Designing a minibinder against flavodoxin

The binder covers a surface of loops, strand residues and neighboring helices on a flavodoxin from Bacillota. It is a 63-residue chain with two helices and a C-terminal tail. Nothing here was made or tested in a laboratory: all structures and binding effects are predictions.

Target sequence: MKLICYYSYTGNTRALAYKIKEKYGYDICEIKPATPYSDDYDKVVNDAQEEVNMNYQPEIQDLGVNIYDYDTIILMTPVWWYTVASPVNTFLHKYDLKGKTIIPVATNGGWLGHTFEDIERISGANVKEVLSLKYNQDVLTEEDKFNDFLERIDD

Starting binder: QNIEKLSTEELLALLKEMQEAMKAALNAKDKENAKRYLNIFAAYYFVLKARGVDLSDYHPFNI

Modelled complex:
């Protein structure tokens, strides 16, 4: 049974998560930081650099689902400074994901960095079907790549 | 170093060099140097951004 688990600051990653849900009707949960990030985009870009540099784990809210009811997690994160967003870093450390399959989807603005390596290393899960999707600002540049993923993910 | 005194052209060249150095360090699994180069890259990035330079080719943050 698959769960869509995503973090999005303002929208790119969320929009993709809901397209998967619309197509297949999987359960979905949002990874929510307990303290919301600022609406000041430039401040958050700067703060995220410091957080990634420190391997910071912000407190996150209850997922609203029992993660252990799912054998497969479609884990969706924006790329922050070439790795997972900090709330996703918390998620990966907070839950025992060994024995699960993770299908990671990363939205990036130019370079993925070490995002998938970090997901695999931190989770200890079986990481499969990794998907990196490049954006130019709010515009997905690889829509065919996402559509191909959608057609094969429910196999 | 007083990076605010460098020209925009000099800062862009240095930004590119630091990104390539960071990629090389990560490919070599040299996490300490990758972190060091990321910090230097970030310093150049924020100065250029404050000058209003178009940095869309180097965007390190997605939403």
């Amino acid at each position: 049974m698959k769960l869509i688990c995503y973090y999005s600051y303002t929208g790119n990653t969320r929009a993709l998560a809901y397209k998967i849900k619309e197509k297949y009707g999987y359960d979905i949960c949002e990874i929510k930081p307990a303290t919301p990030y600022s609406d000041d985009y430039d401040k958050v870009v700067n703060d995220a650099q410091e957080e990634v540099n420190m391997n910071y784990q912000p407190e996150i809210q209850d997922l609203g689902v029992n993660i252990y009811d799912y054998d497969t997690i479609i884990l969706m994160t924006p790329v922050w400074w070439y790795t997972v967003a900090s709330p996703v870093n918390t998620f990966l450390h907070k839950y025992d994901l060994k024995g699960k399959t993770i299908i990671p989807v990363a939205t990036n603005g130019g370079w993925l960095g070490h995002t998938f390596e970090d997901i695999e290393r931190i989770s200890g899960a079986n990481v499969k079907e990794v998907l990196s999707l490049k954006y130019n600002q709010d515009v997905l540049t690889e829509e065919d790549k996402f559509n191909d993923f959608l057609e094969r993910i429910d196999d | 170093q007083n990076i605010e005194k460098l020209s925009t052209e000099e800062l862009l060249a240095l930004l590119k060099e630091m990104q390539e150095a960071m990629k090389a360090a990560l490919n070599a699994k040299d996490k300490e140097n990758a972190k060091r180069y990321l910090n230097i890259f970030a310093a150049y990035y924020f100065v250029l951004k404050a000058r209003g330079v178009d940095l869309s080719d180097y965007h390190p943050f997605n939403i």

Each variant is compared with the baseline, the best design up to that point, which is initially the starting binder. Changes are always to binder residues.

1. Q: Binder Asn62, in the tail, hydrogen-bonds to target Asn12, Thr107 and the Asn108 backbone. Glu9 and Lys31 have no steady partners, though Lys31 lies near target Arg121. Does Glu9Ala/Lys31Phe/Asn62Lys weaken binding? A: Yes, it is predicted to, and the baseline stays. Ala9 and Phe31 find no partners. Lys62 reaches target Tyr135 and Gln137 but gives up the bonds to Thr107 and Asn108, and the binder's last residue loses backbone bonds. The longer side chain may unsettle the tail.

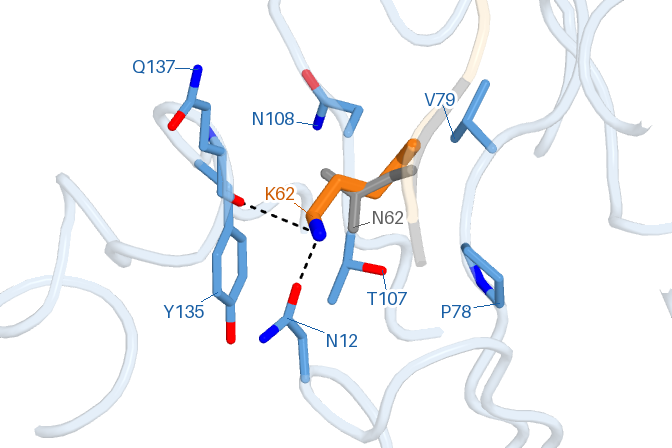
Asn62Lys near target Asn12, Thr107, Asn108 and Tyr135, with the old side chain gray, the new one orange and target residues blue. In every panel, a dashed line is a polar contact in that particular model; the description keeps to bonds found in a majority of the models.

2. Q: Binder Lys31 sits near the like-charged target Arg121, Asn39 hydrogen-bonds to target Gln49 and Asn53, and Ile63 lies along the target's Ser8 to Asn12 stretch. Will Lys31Arg/Asn39Gln/Ile63Arg let the binder engage the target more strongly? A: Yes, more strongly in the model, and this becomes the baseline. Arg31 forms a salt bridge with target Asp118, and Arg63 with Asp138, while Gln39 only rests against Asn53. The new charge pairs plausibly outweigh the lost hydrogen bonds, though no change is tested alone.

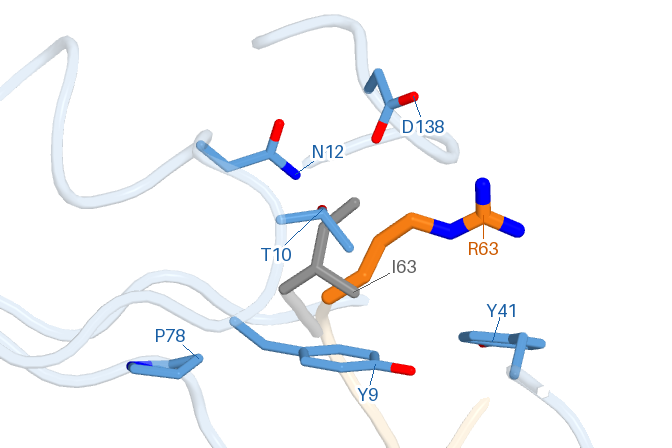
Ile63Arg beside target Tyr9, Thr10, Tyr41 and Asp138.

3. Q: Binder Leu38 and Phe41, in the second helix, and Pro60, in the tail, all press against target Trp81 and Tyr82. Briefly: Leu38Ile/Phe41Met/Pro60Leu and binding? A: The changes are predicted to impair it greatly, and are dropped. The complex cannot be modelled reliably, so no new contacts can be described. Reshaping so much around the same aromatic pair may spoil the fit.

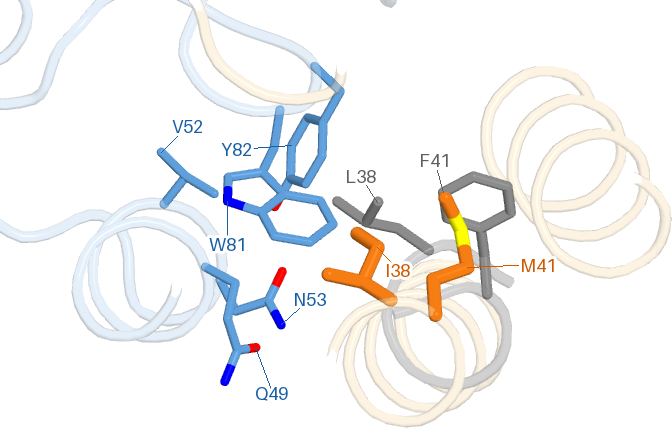
Leu38Ile/Phe41Met near target Trp81 and Tyr82.

4. Q: Binder Leu26, in the first helix, touches target His114, while Lys29 in the following loop has no steady partner. Is the Leu26Thr/Lys29Arg variant an improvement over the baseline for binding the target? A: Yes, a predicted improvement, and both changes are carried forward. Thr26 meets target Trp111 as well as His114, and Arg29 grazes Glu117. A smaller side chain may settle better against those rings, or the arginine may benefit from the nearby acid.

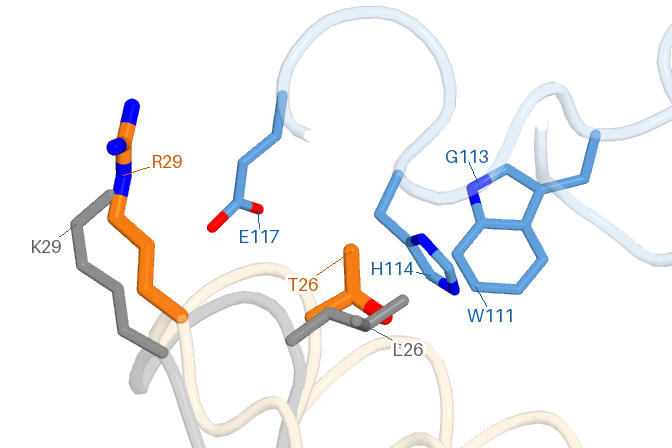
Leu26Thr/Lys29Arg beside target Trp111, His114 and Glu117.

5. Q: Binder Leu38 lies against target Trp81 and Tyr82, Lys49 pairs with target Asp42, and Asn62 hydrogen-bonds to target Val79, Trp80, Thr107 and Asn108. How would Leu38Asn/Lys49Arg/Asn62Pro change the binder's engagement with the target? A: It weakens predicted engagement sharply, so the baseline stands. Arg49 keeps the salt bridge, but Asn38 trades aromatic packing for a bond to the Trp81 backbone. Pro62, which has neither a backbone NH nor a polar side chain, loses that position's hydrogen bonds. Both losses are likely costly.

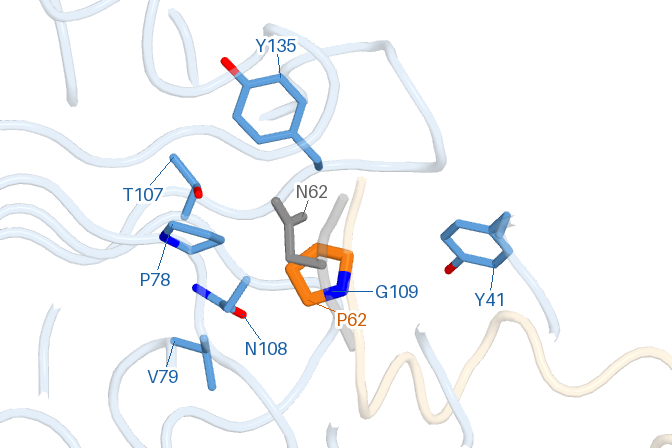
Asn62Pro among target Val79, Thr107 and Asn108.

6. Q: Binder Leu38 again starts on target Trp81 and Tyr82, and Asn62 in its hydrogen-bond network. Could you tell me whether Leu38Asn/Asn62Pro improves affinity? A: No, predicted affinity drops, and the pair is set aside. The same packing and bonds disappear, as does binder Arg63's salt bridge to target Asp138. The drop is smaller than in variant 5, suggesting that Lys49Arg adds a cost there that its contacts do not explain.

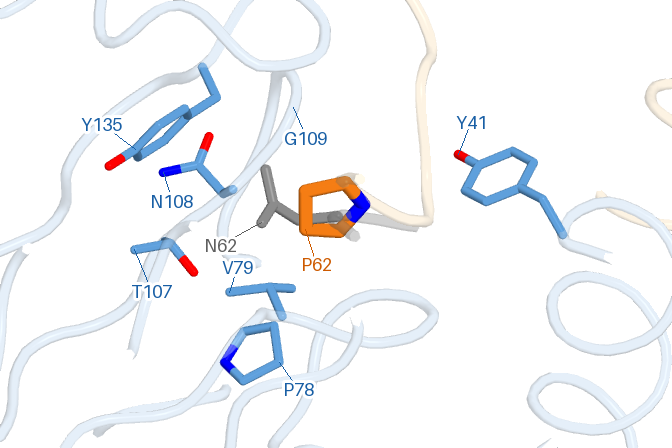
Asn62Pro near target Pro78, Val79 and Asn108.

7. Q: Binder Met22 touches target Tyr82 and Trp111, and Phe61 nestles among target Tyr9, Tyr41, Val44, Val45, Ala48 and Trp80. Does Met22Val/Phe61Val weaken binding? A: Yes, according to the prediction, and neither change is kept. Val22 retains its partners, but Val61 no longer reaches Tyr9, Val44 or Ala48. Valine probably underfills this hydrophobic pocket.

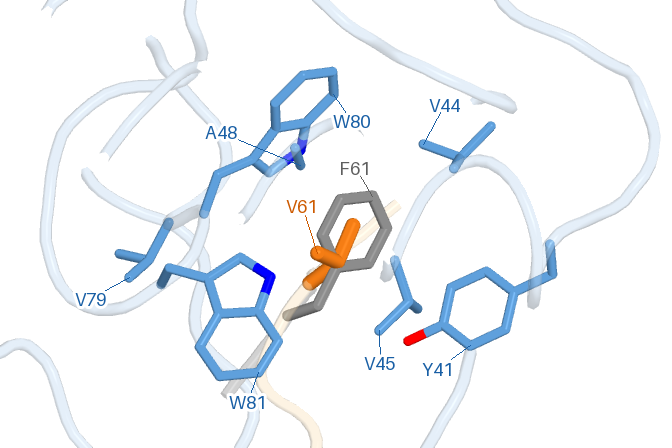
Phe61Val among target Tyr41, Val44, Val45, Ala48 and Trp80.

8. Q: Binder Lys23 rests on target Trp111, and Arg31 pairs with target Asp118 while touching Arg121. Will Lys23Met/Arg31Gly let the binder engage the target more strongly? A: No, far less strongly in the model, and the baseline holds. Met23 still meets Trp111, but Gly31 makes no lasting contact, and binder Thr26, Lys35 and Phe41 each lose some packing. Besides removing a salt bridge, glycine may loosen the second helix.

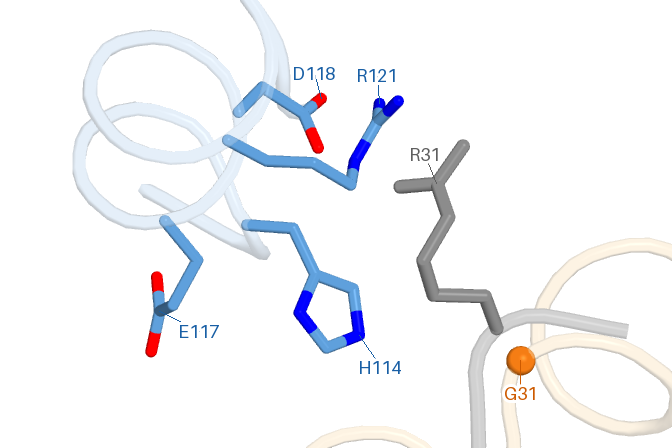
Arg31Gly near target His114, Glu117, Asp118 and Arg121.

9. Q: Binder Gln19, in the first helix, only brushes target Tyr82, and Ala34, in the second, has no steady partner. Briefly: Gln19Phe/Ala34Asp and binding? A: The pair is predicted to improve it greatly, making a new baseline. Phe19 lies against target Tyr82 and Trp111, while Asp34 just reaches His114. Binder Arg31 shifts from target Asp118 to Glu117 and His114, away from the positive Arg121. Both the aromatic packing and the reduced repulsion could contribute.

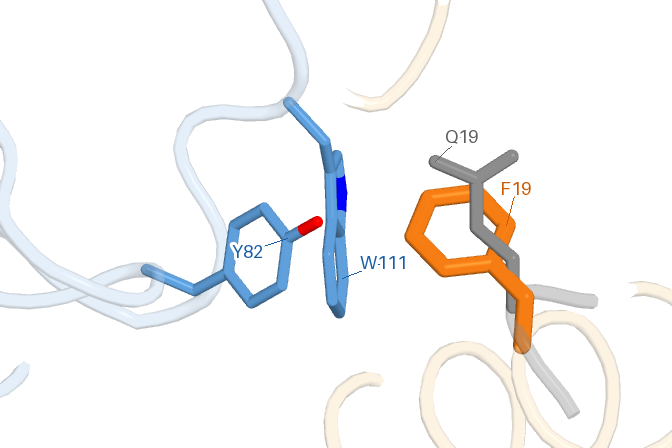
Gln19Phe beside target Tyr82 and Trp111.

10. Q: Binder Phe46 covers target Val45, Asn46, Gln49 and Trp81, His59 touches target Gly109, and Phe61 occupies its hydrophobic pocket. Is the Phe46Leu/His59Val/Phe61Lys variant an improvement over the baseline? A: No, it is a large predicted step backward, and is discarded. Val59 still touches Gly109, but Leu46 makes only faint contact and Lys61 loses packing with target Tyr41 and Ala48. Removing both rings and putting a charge in nonpolar surroundings are likely causes.

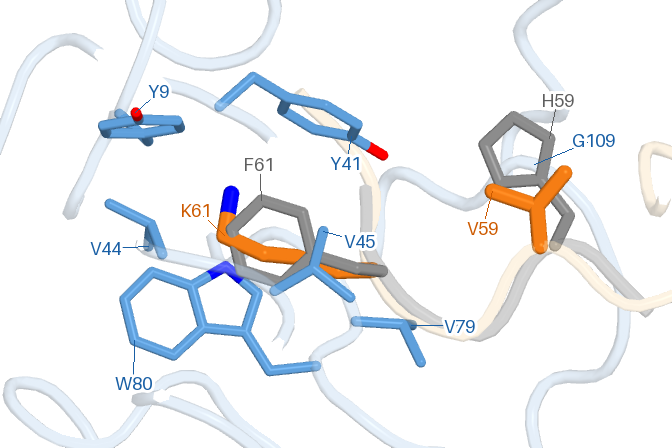
Phe61Lys/His59Val near target Tyr9, Tyr41, Trp80 and Gly109.

11. Q: Along the binder's second helix, Leu38, Ala42 and Phe46 all meet target Trp81, with Leu38 also on Tyr82 and the others on Gln49. How would Leu38Tyr/Ala42Leu/Phe46Asn change engagement? A: It weakens computed engagement, and the baseline remains. Leu42 keeps its partners, Tyr38 touches only Tyr82, and Asn46 swaps broad packing for a hydrogen bond to Gln49. That bond apparently cannot make up for leaving Trp81 less covered.

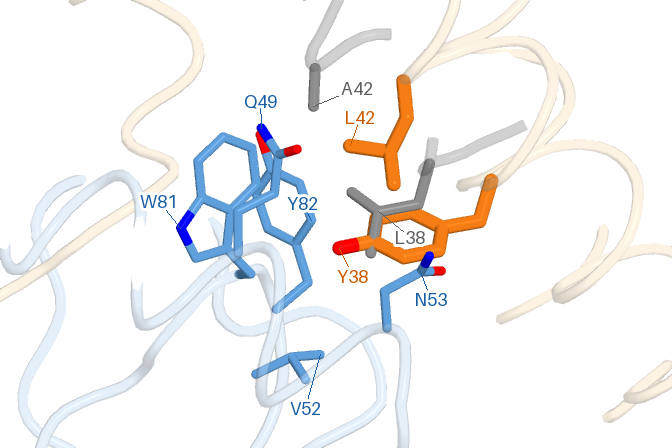
Leu38Tyr/Ala42Leu beside target Gln49, Trp81 and Tyr82.

12. Q: Binder Leu38 contacts target Trp81 and Tyr82, Asn62's hydrogen bonds now include target Asn108 and Gly109, and Arg63 pairs with target Asp138. Would you tell me whether Leu38Ile/Asn62Leu/Arg63Gln improves affinity? A: No, modelled affinity falls, so none is adopted. Ile38 loses Trp81, Leu62 keeps its backbone bonds but cannot form side-chain ones, and Gln63 replaces the salt bridge with a neutral hydrogen bond. Any of these could account for the decline.

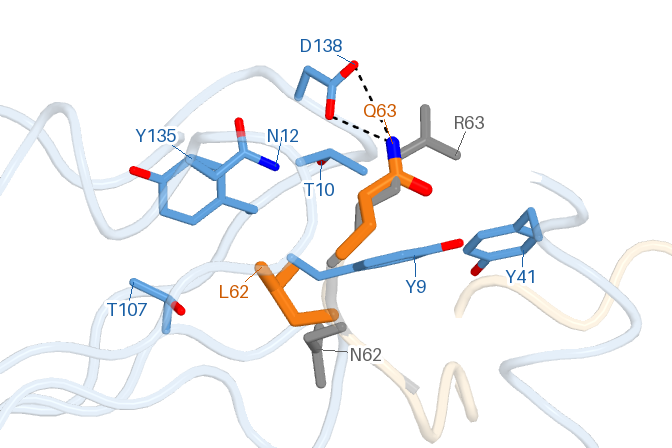
Asn62Leu/Arg63Gln near target Thr10, Thr107, Tyr135 and Asp138.

13. Q: Binder Pro60 touches target Trp81 and Tyr82 and bonds backbone to backbone with Trp81, while Phe61 sits in the pocket by target Trp80. Does Pro60Lys/Phe61Glu weaken binding? A: Yes, severely in the prediction, and the baseline is unchanged. Lys60 touches only target Gly109, Glu61 keeps just Tyr41 and Val45, and binder Asn62 loses its backbone pairing with target Val79. The charged residues seem to pull the tail out of position.

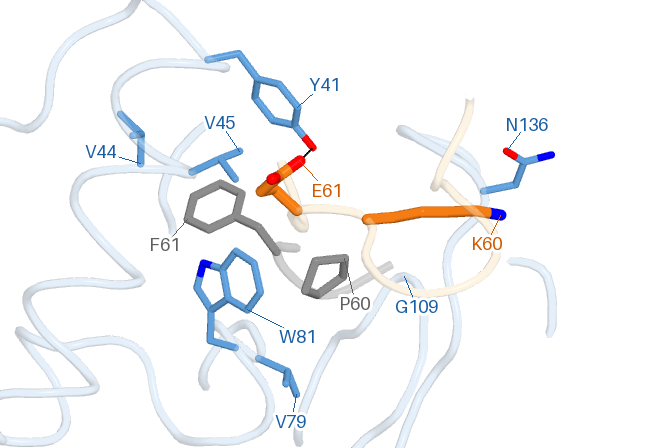
Phe61Glu/Pro60Lys near target Tyr41, Val45, Trp81 and Gly109.

14. Q: Binder Arg29 now forms a salt bridge with target Glu117, Phe46 spans target Val45 to Gln49 and Trp81, and Phe61 fills its pocket. Will Arg29Lys/Phe46Gly/Phe61Met let the binder engage the target more strongly? A: No, it is expected to engage far less strongly, and the changes are left behind. Lys29 preserves the salt bridge and Met61 reaches most of the pocket, though not target Ala48. Gly46 loses all steady contact and may destabilize its helix, making it the likeliest cause.

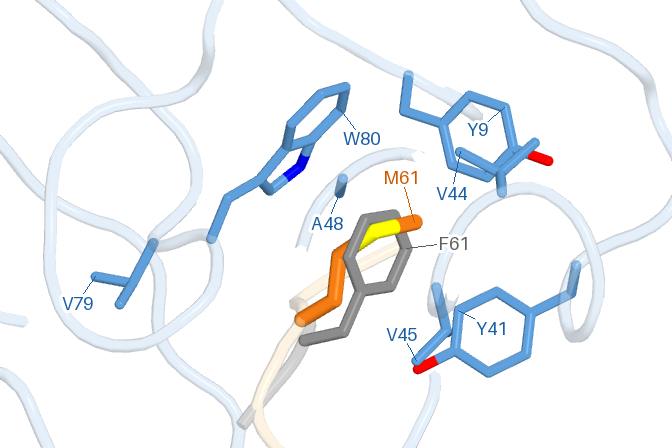
Phe61Met among target Tyr9, Tyr41, Val44, Ala48 and Trp80.

15. Q: Binder Leu38 sits on target Trp81 and Tyr82, and Ala42, a helical turn away, on target Gln49 and Trp81. Briefly: Leu38Asn/Ala42Val and binding? A: The pair impairs predicted binding badly, and is not kept. Val42 holds the same partners, but Asn38 only skims Gln49 and Tyr82. Binder Arg31 loses its salt bridge and Lys35 lets go of target Asn53. Lost hydrophobic cover, perhaps with crowding from valine, may displace the helix.

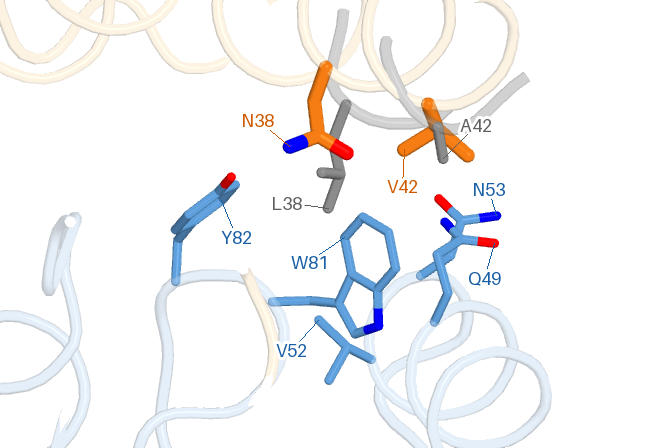
Leu38Asn/Ala42Val beside target Gln49, Asn53, Trp81 and Tyr82.

16. Q: In the binder's tail, His59 touches target Gly109, Phe61 occupies the pocket, and Asn62 bonds to target Val79, Trp80, Asn108 and Gly109. Is the His59Arg/Phe61Pro/Asn62Glu variant an improvement over the baseline? A: No, the model makes it a step backward, and the baseline stays. Arg59 still meets Gly109, and Glu62 bonds to target Asn12 and Thr107 in place of Asn108 and Gly109. Pro61 gains Trp81 but loses Tyr9, Val44 and Ala48, again suggesting an underfilled pocket.

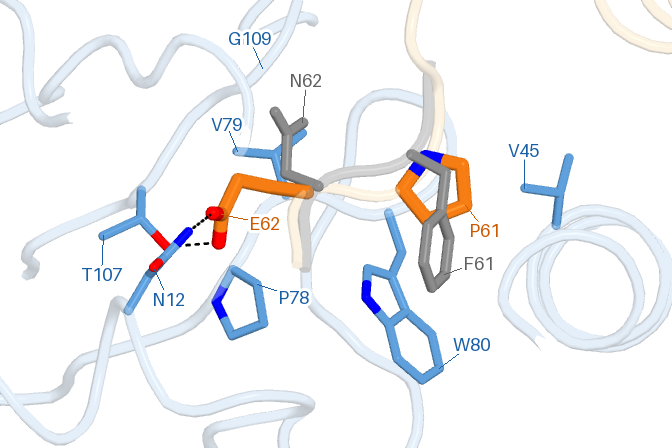
Asn62Glu/Phe61Pro near target Asn12, Val45, Trp80 and Thr107.

17. Q: Binder Phe19 lies against target Tyr82 and Trp111, and Gln39 against target Asn53. How would Phe19Ile/Gln39Met change engagement? A: It weakens predicted engagement greatly, so neither change is carried forward. Ile19 touches the same rings, Met39 makes only slight contact with Asn53, and binder Arg63 slips off target Tyr9. A flat ring may suit position 19 better, but these modest differences do not explain so large a drop.

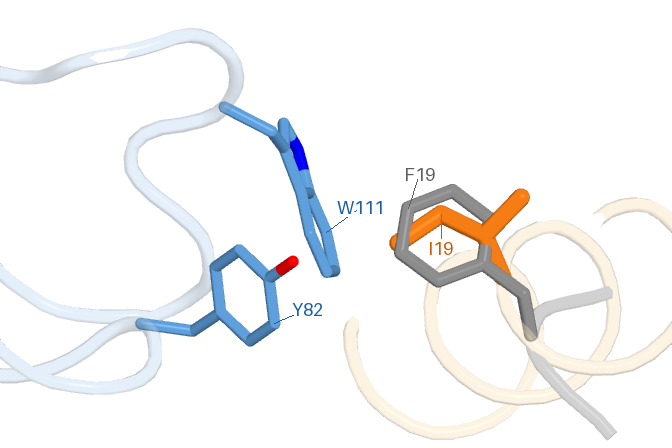
Phe19Ile beside target Tyr82 and Trp111.

18. Q: Binder Arg31 meets target His114 and Glu117, Lys35 bonds to the target's Asn53 backbone, and Pro60 rests on target Trp81 and Tyr82. Could you tell me whether Arg31Glu/Lys35Ala/Pro60Leu improves affinity? A: No, computed affinity drops steeply, and the baseline is retained. Ala35 stays by Asn53, but Glu31 has no steady partner and Leu60 trades Tyr82 for Trp111. Binder Phe19 and Met22 also leave Tyr82, and Arg29 loses its salt bridge. Reversed charge near Glu117 and disturbed aromatic packing are both plausible reasons.

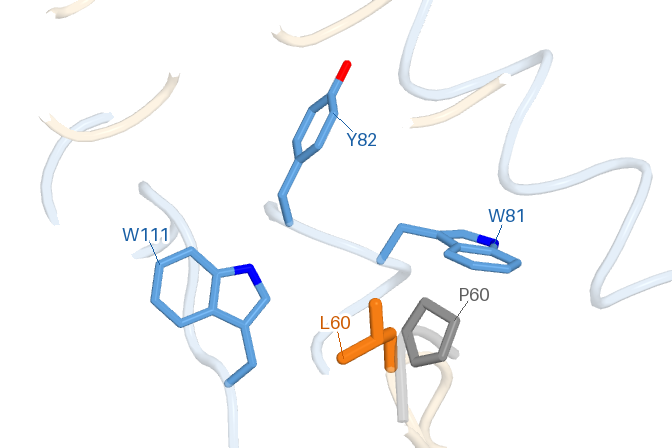
Pro60Leu beside target Trp81, Tyr82 and Trp111.

The best design overall is variant 9, which carries Gln19Phe/Leu26Thr/Lys29Arg/Lys31Arg/Ala34Asp/Asn39Gln/Ile63Arg. Its interface is modelled with confidence, and it is predicted to bind far better than the starting binder.

Final binder: QNIEKLSTEELLALLKEMFEAMKAATNARDRENDKRYLQIFAAYYFVLKARGVDLSDYHPFNR

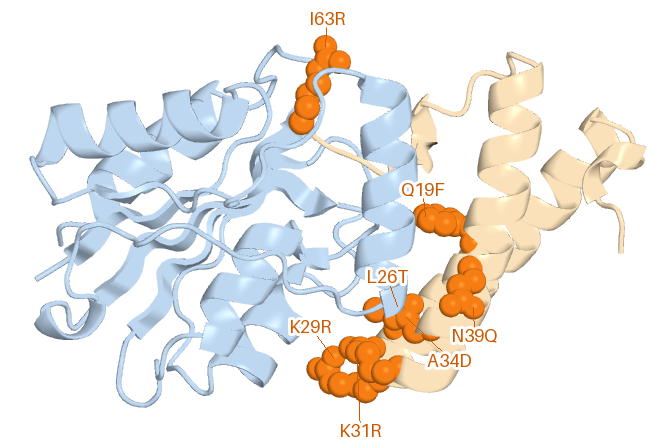
The whole final complex, with the target pale blue, the binder pale orange and side chains that differ from the start as orange spheres.

Because the changes come in groups, preferences at single positions are inferences. The predictions favor close hydrophobic cover of target Trp81, Tyr82 and Trp111, supplied by binder Phe19, Met22, Leu38, Phe41, Phe46 and Pro60, with small side chains at 26 and 42. In the tail, they favor phenylalanine at binder position 61, filling the pocket from target Tyr9 to Ala48 and Trp80, and asparagine at 62, bonding around target Val79 and Asn108. At the edges, they favor arginines at binder positions 29 and 31, facing target Glu117, and at 63, facing Asp138.

The predictions disfavor variants that put smaller or charged residues at binder position 61, replace Leu38, Phe46 or Pro60, or give up the side-chain bonds of Asn62. They also disfavor those with glycine in the second helix or an acid at position 31.